The target is a tRNA-specific adenosine deaminase from Gammaproteobacteria.

Target sequence: MNNQEHDEYWMRQALAYADKAEAENEIPVGAVIVRDGQLIAAGWNRSIGCHDPSAHAEMMAIREAGKQVQNYRLVDCTLYVTLEPCPMCAGLLVHSRVKRVVYGASDAKTGAAGSIMNLLQEPQLNHQPEVTSGVLGEQCSEKLSNFFRRRRKEHKAAKKARKLQGDSAAQD

Starting minibinder: QIDLEEFFEELDEQMEPVQEEAMAAIKEDGDEEEMLEIFKQLIKEKFSPSVLQYLEEEDLDDMYEDFMEELEELLR

The two are predicted to dock like this:
């Protein structure tokens, strides 16, 4: 496998973990950590269900990887994540000493690997992983768009139901 | 990292000026196809990148249909 095929393979695995988040009605972001061609750990977004603002796919994967390798320094590991890391997770990735970060879709609102800031390449920090962006980017983006399409329809229906309860007593 | 409640709050807020401006344009235009394009252009113009990035063309079509349905109810 060439580098592109290798990265696409692991991003497909991250996308499968994003499906676990979606099945739990979470924003569908998935992550895997790989070393020497082997899956070390995986994670998916759980912020809503765990009532935990830090429960991101990257956080789950990094915590599991530390246990698996018995070290908080994840030397020679690559993180694959379906959505560009936010500032919290980018800072974590710097601390973790991962060799590479590979992400799929960009995040215009909170992306900290190039969109609103770039903590992964900040020269004053103590580590700068290699960064590859856009791997299966359209598939990663489509998974998010499909999720928001479904949730937008639910949001509209809930909003209409509240208006009918409140307004129908006055108008009908 | 994406805040689901914030996303829908922003969507609702950003849709208001789109609907207001589209209503004005509809009174002046009669062609359904032109009105759809005006509506989509208003969304692309007024929506923030953080909202717009998760909307595909079919989502914009759906939003136009919703707007027209609400407008018909308002004029009844």
């Amino acid at each position: 496998m060439n580098n592109q095929e290798h990265d696409e393979y692991w991003m497909r695995q991250a996308l499968a973990y994003a499906d676990k988040a979606e099945a739990e009605n979470e924003i569908p972001v998935g992550a895997v950590i790989v070393r020497d061609g082997q899956l070390i750990a995986a994670g998916w977004n759980r912020s809503i269900g765990c009532h935990d603002p830090s429960a991101h796919a990257e956080m789950m994967a990094i915590r599991e990887a530390g246990k698996q390798v018995q070290n908080y320094r994840l030397v020679d590991c690559t993180l694959y994540v379906t959505l560009e890391p936010c500032p919290m997770c980018a800072g974590l990735l710097v601390h973790s000493r991962v060799k590479r970060v590979v992400y799929g879709a960009s995040d215009a609102k909170t992306g900290a690997a190039g969109s609103i800031m770039n903590l992964l390449q900040e020269p004053q920090l103590n580590h700068q992983p290699e960064v590859t962006s856009g791997v299966l980017g359209e598939q990663c983006s489509e998974k998010l768009s499909n999720f928001f399409r479904r949730r937008r329809k639910e949001h509209k229906a809930a909003k209409k139901a509240r208006k009918l309860q409140g307004d129908s007593a006055a108008q009908d | 990292q994406i805040d689901l409640e914030e996303f829908f709050e922003e969507l609702d807020e950003q849709m208001e000026p789109v609907q207001e401006e589209a209503m004005a344009a509809i009174k002046e235009d009669g062609d359904e196809e032109e009105m759809l394009e005006i509506f989509k252009q208003l969304i692309k113009e007024k929506f923030s990148p953080s909202v717009l990035q998760y909307l595909e063309e079919e989502d914009l079509d759906d939003m136009y249909e919703d707007f027209m349905e609400e407008l018909e109810e308002l004029l009844r």

All structures and binding outcomes described here are computed, not measured.

The first trial changes binder Gln53 to Asn and Glu73 to Gly, and the variant is predicted to perform worse than the starting design, our baseline. Gln53, in helix 3, hydrogen-bonds to the backbone of target Ser106 and Ala108, whereas the shorter Asn only grazes the target. Position 73 makes no steady contact either way, though glycine could loosen helix 4, so either mutation may contribute.

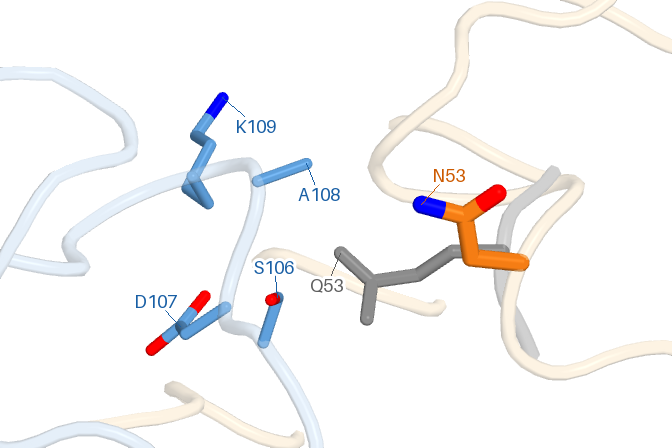
Gln53 to Asn near target Ser106 and Ala108, with the old side chain gray, the new one orange and target residues blue. Throughout, dashed lines are the polar contacts of just the one model drawn; some don't hold up in repeat predictions, and the text doesn't count them.

Introducing Glu6 to Asp with Gln53 to His is expected to lower binding. In helix 1, Asp6 loses the salt bridge to target Lys109, while His53 keeps the hydrogen bond to Ser106 but not to Ala108. Binder Ile2 also leaves target Ile27 and Leu83. The two mutations' effects cannot be separated here.

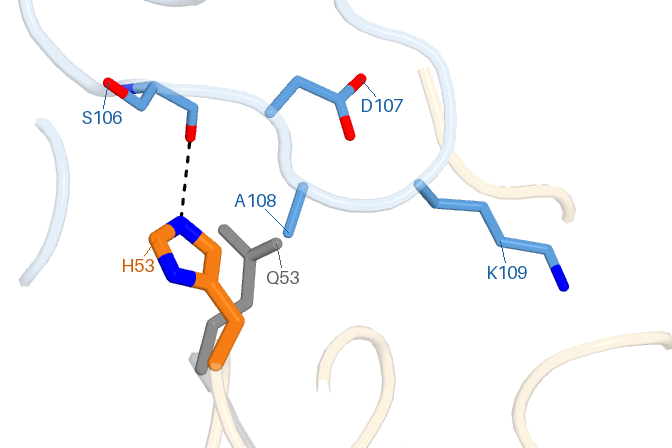
Gln53 to His beside target Ser106 and Ala108.

Following Glu56 to His, predicted affinity decreases. This loop residue still rests on target Ser145, but its salt bridge to Arg149 becomes a hydrogen bond. A mostly neutral imidazole is probably a poorer partner for arginine than a carboxylate.

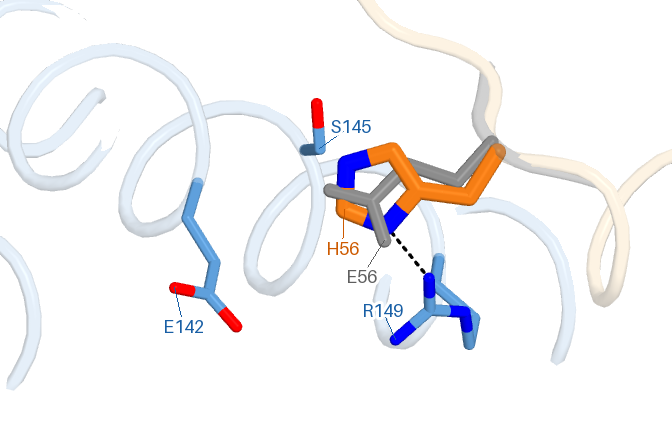
Glu56 to His with target Glu142, Ser145 and Arg149.

Together, Gln53 to Asp and Asp59 to Lys make the modelled binding far worse. No reliable complex emerges, so we have only the old contacts. Asp59, in helix 4, pairs with target Arg149 and Arg152, which would likely repel lysine, and Asp53 cannot donate hydrogen bonds as glutamine does.

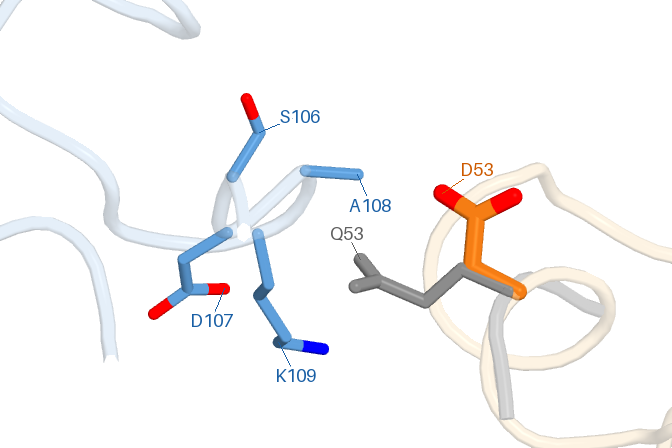
Gln53 to Asp, overlaid on the earlier pose, near target Ser106 and Ala108.

The Leu11 to Asn variant is predicted to perform far worse than the baseline. Leu11 lies against target Arg152, and with Asn the binder's placement becomes uncertain. That contact hardly explains so large a loss; a small polar residue may also destabilize helix 1.

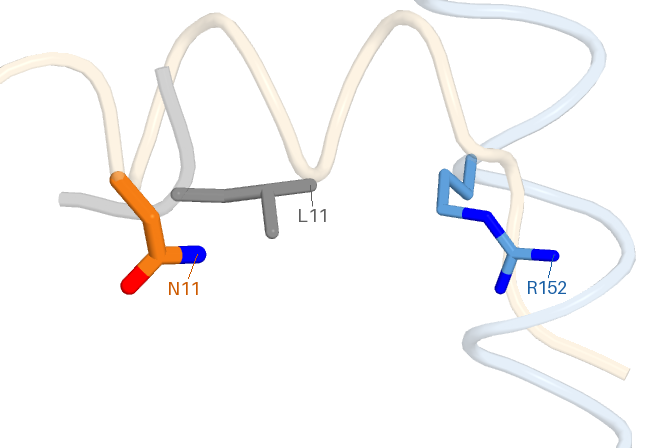
Leu11 to Asn, overlaid on the earlier pose, beside target Arg152.

Introducing Tyr54 to Phe should leave predicted binding about intact. Either ring, in helix 3, packs against target Leu144 and Phe148, and the backbone hydrogen bond to Ser145 persists. The hydroxyl seems dispensable, and binder Gln53 loses its bond to target Ser106 at no evident cost.

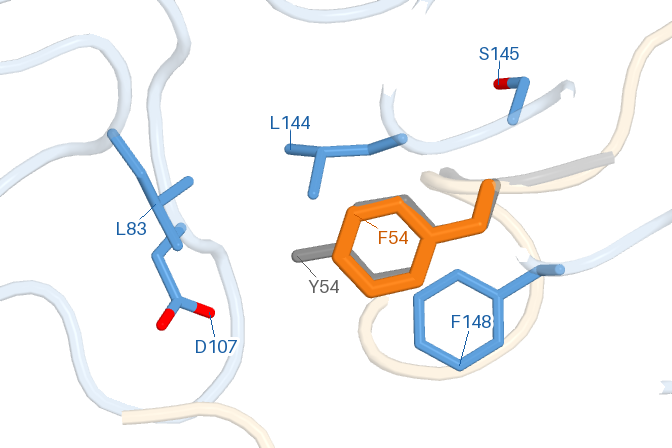
Tyr54 to Phe against target Leu144, Ser145 and Phe148.

With Gln1 to Gly and Tyr54 to Trp, computed affinity increases, and both mutations enter the baseline. Gly1 trades packing on target His56 for a backbone hydrogen bond to Thr110. The larger indole retains tyrosine's contacts and reaches target Leu83 and Ser141, while binder Ile2 picks up Leu144. Either mutation could account for the gain.

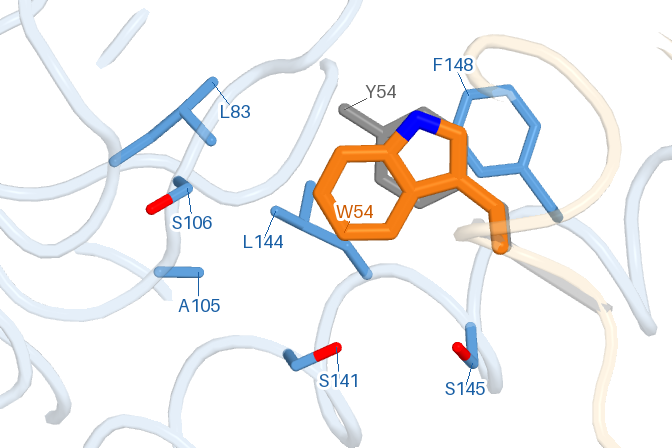
Tyr54 to Trp among target Leu83, Ser141, Leu144 and Phe148.

On its own, Gln53 to His is predicted to make the new baseline bind far worse. Histidine again bonds to the target backbone at Ser106, but neither bonds to nor packs on Ala108, and binder Trp54 slips off target Ser141. Glutamine's length and flexible amide appear particularly suited to this loop.

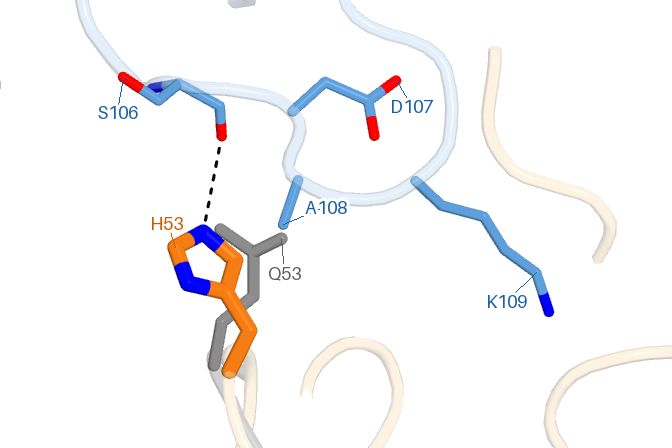
Gln53 to His along the target loop from Ser106 to Lys109.

The Ile2 to Phe variant performs worse than the baseline in the prediction. Both side chains, on the N-terminal loop, touch target Ile27, Leu83 and Phe148, but Phe misses Leu144. A flat ring presumably fits this hydrophobic patch less well than a branched aliphatic group.

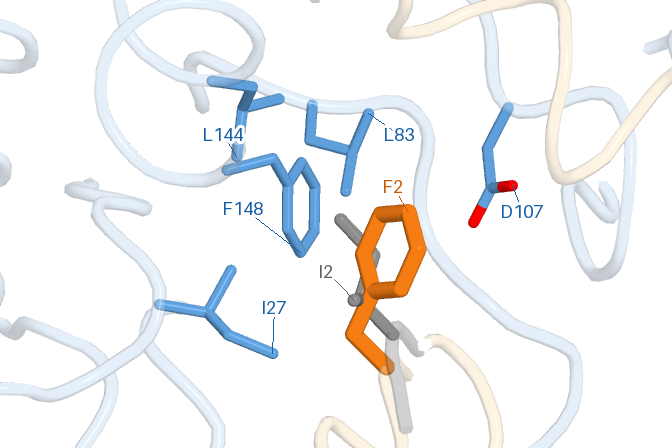
Ile2 to Phe among target Ile27, Leu83, Leu144 and Phe148.

Introducing Leu4 to Glu is expected to raise binding, and the mutation is carried forward. Leucine, in helix 1, packs on target Phe148. Glutamate instead lies along Phe147 and Arg151 and forms a salt bridge with the arginine, while binder Phe8 takes up contact with Phe148. The design apparently gains a charge pair while keeping that ring covered.

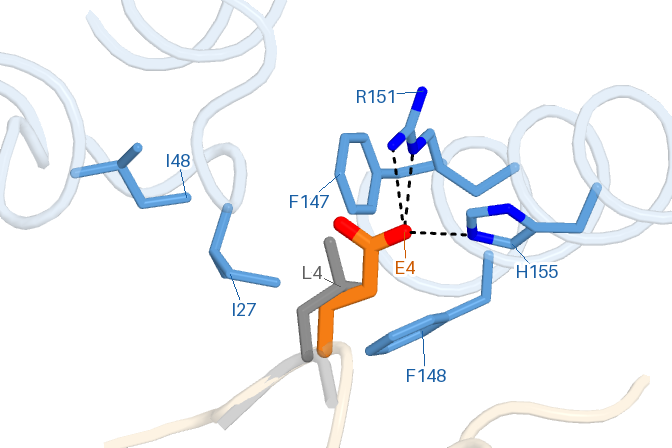
Leu4 to Glu near target Phe147, Phe148 and Arg151.

After Glu4 to Asp, modelled affinity falls below the updated baseline. The salt bridge to target Arg151 survives, but the packing on Phe147 and Arg151 goes. Charge alone seems insufficient, with glutamate's extra methylene supplying useful contact.

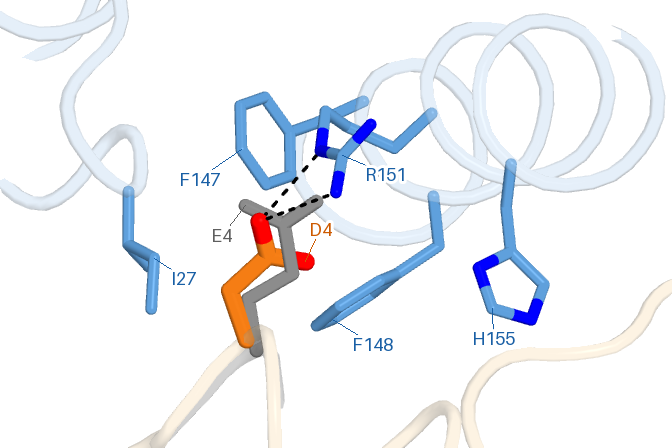
Glu4 to Asp beside target Phe147 and Arg151.

Leu11 to Tyr makes little difference to predicted binding and is not kept. Leucine only brushes target Arg152 in this baseline, whereas tyrosine packs against it. Set beside the asparagine result, this suggests that position 11 needs a bulky, largely nonpolar side chain more than a closer target contact.

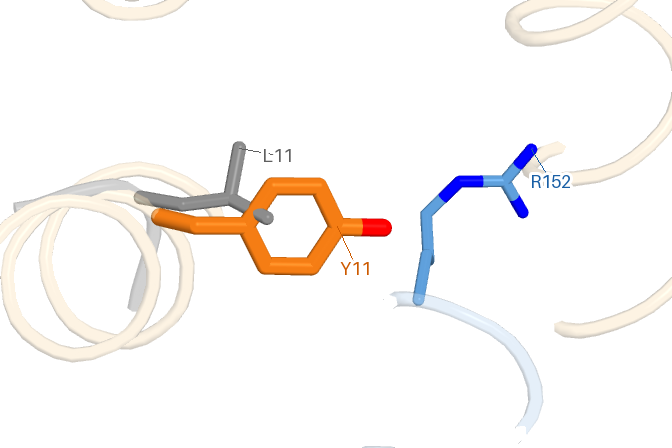
Leu11 to Tyr beside target Arg152.

The Glu4 to Arg variant is computed to perform worse than the baseline. Arginine keeps the packing on target Phe147 and Arg151, reaches Ile27 and Ile48, and hydrogen-bonds to the Asn25 backbone. However, it puts a positive charge beside Arg151 where the salt bridge was, which likely outweighs the added contact.

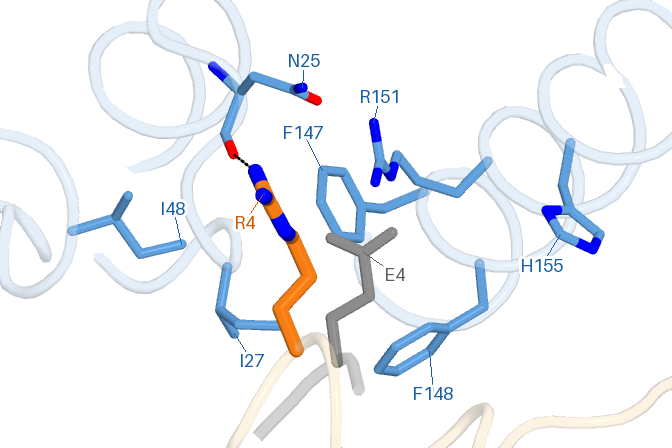
Glu4 to Arg among target Asn25, Ile27, Ile48, Phe147 and Arg151.

Introducing Glu6 to Ser and Glu10 to Lys is predicted to weaken binding. The glutamates sit a turn apart on helix 1, both salt-bridged to target Lys109, and their replacements scarcely reach it. The lysine seems to want acidic partners, though their individual worth is unresolved.

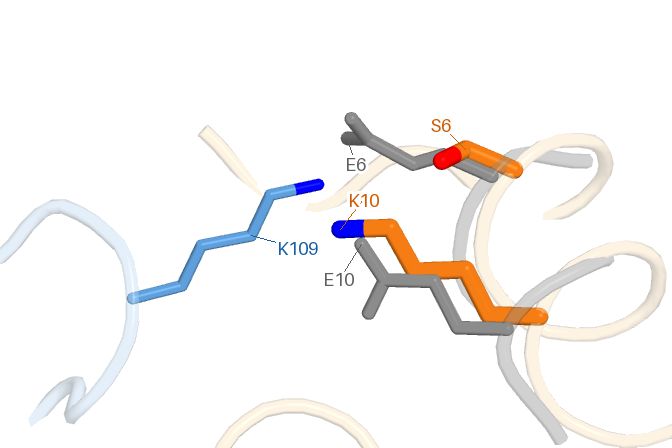
Glu6 to Ser and Glu10 to Lys around target Lys109.

Following Met15 to Leu, predicted affinity is maintained, and the baseline stands. Neither side chain at this helix 1 position steadily touches the target, so a conservative swap plausibly matters little.

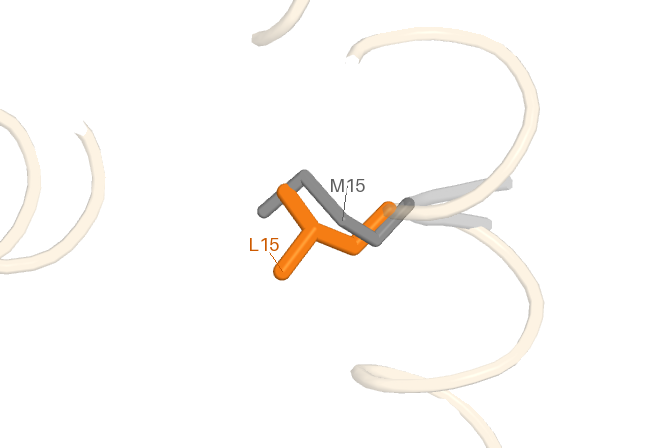
Met15 to Leu, with no target residue close enough to draw.

Asp66 to Glu leaves the design binding about the same in the model and is not adopted. This helix 4 residue still packs on target Lys156, but its salt bridge moves from there to Arg152. Binder Asp59 releases Arg152, and binder Asp62 pairs with target Lys153. The charges appear to exchange partners without net gain.

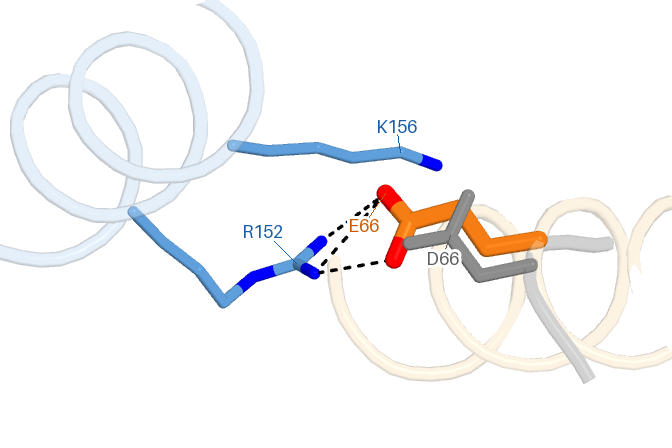
Asp66 to Glu with target Arg152 and Lys156.

The Trp54 to Phe variant is predicted to perform on par with the baseline, so Trp stays. Phenylalanine gives up target Leu83 and Ser141 but retains Leu144, Phe148 and the backbone bond to Ser145. The indole's extra reach therefore seems inessential, hinting that Gly1 contributed to the earlier gain, although it is never tested alone.

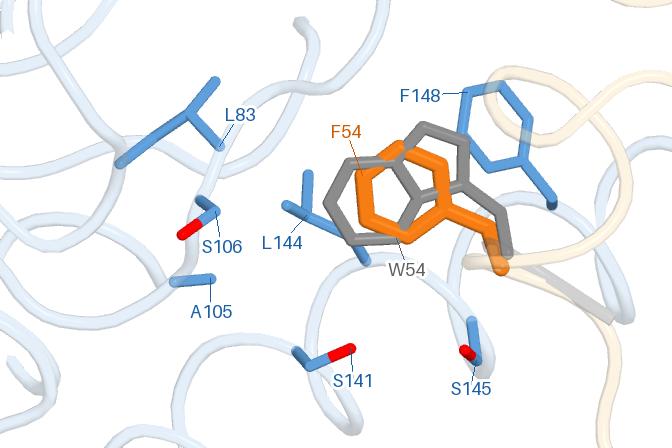
Trp54 to Phe among target Leu83, Ser141, Leu144 and Phe148.

The best design overall carries Gln1 to Gly, Leu4 to Glu and Tyr54 to Trp. It is predicted to bind better than the starting design, with a confidently modelled interface.

Final sequence: GIDEEEFFEELDEQMEPVQEEAMAAIKEDGDEEEMLEIFKQLIKEKFSPSVLQWLEEEDLDDMYEDFMEELEELLR

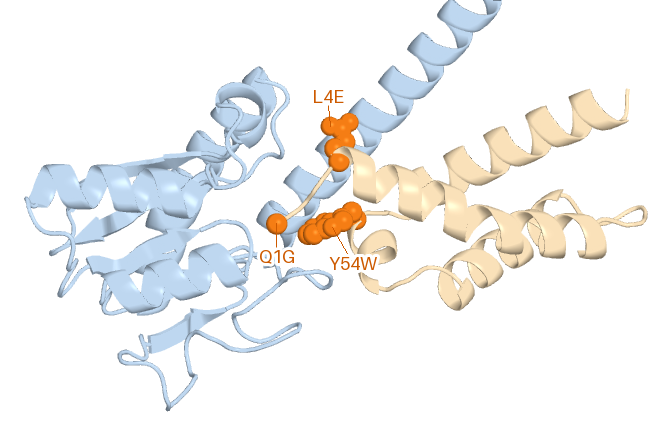
The final complex, with the target pale blue, the binder pale orange and the mutated side chains as orange spheres.

For this target, the predictions favor a hydrophobic center flanked by acidic side chains. Binder Ile2, Phe7, Phe8 and residue 54 gather on target Phe148. Position 2 prefers isoleucine to phenylalanine, while Phe, Tyr and Trp all serve at 54. Position 11 accepts Leu or Tyr, and Gln53 is best retained for its hydrogen bonds to the target backbone around Ala108.

Around that center, the predictions favor glutamate at binder position 4, where it both packs and pairs with target Arg151, and at 56, facing Arg149. Mutations tested only in combination also argue for keeping Glu6 and Glu10 by target Lys109, and Asp59 by Arg149 and Arg152. Either acid suits position 66. The changes to avoid are positive charges facing these basic residues, shorter side chains at 4 or 53, histidine at 53 or 56, and a small polar residue at 11.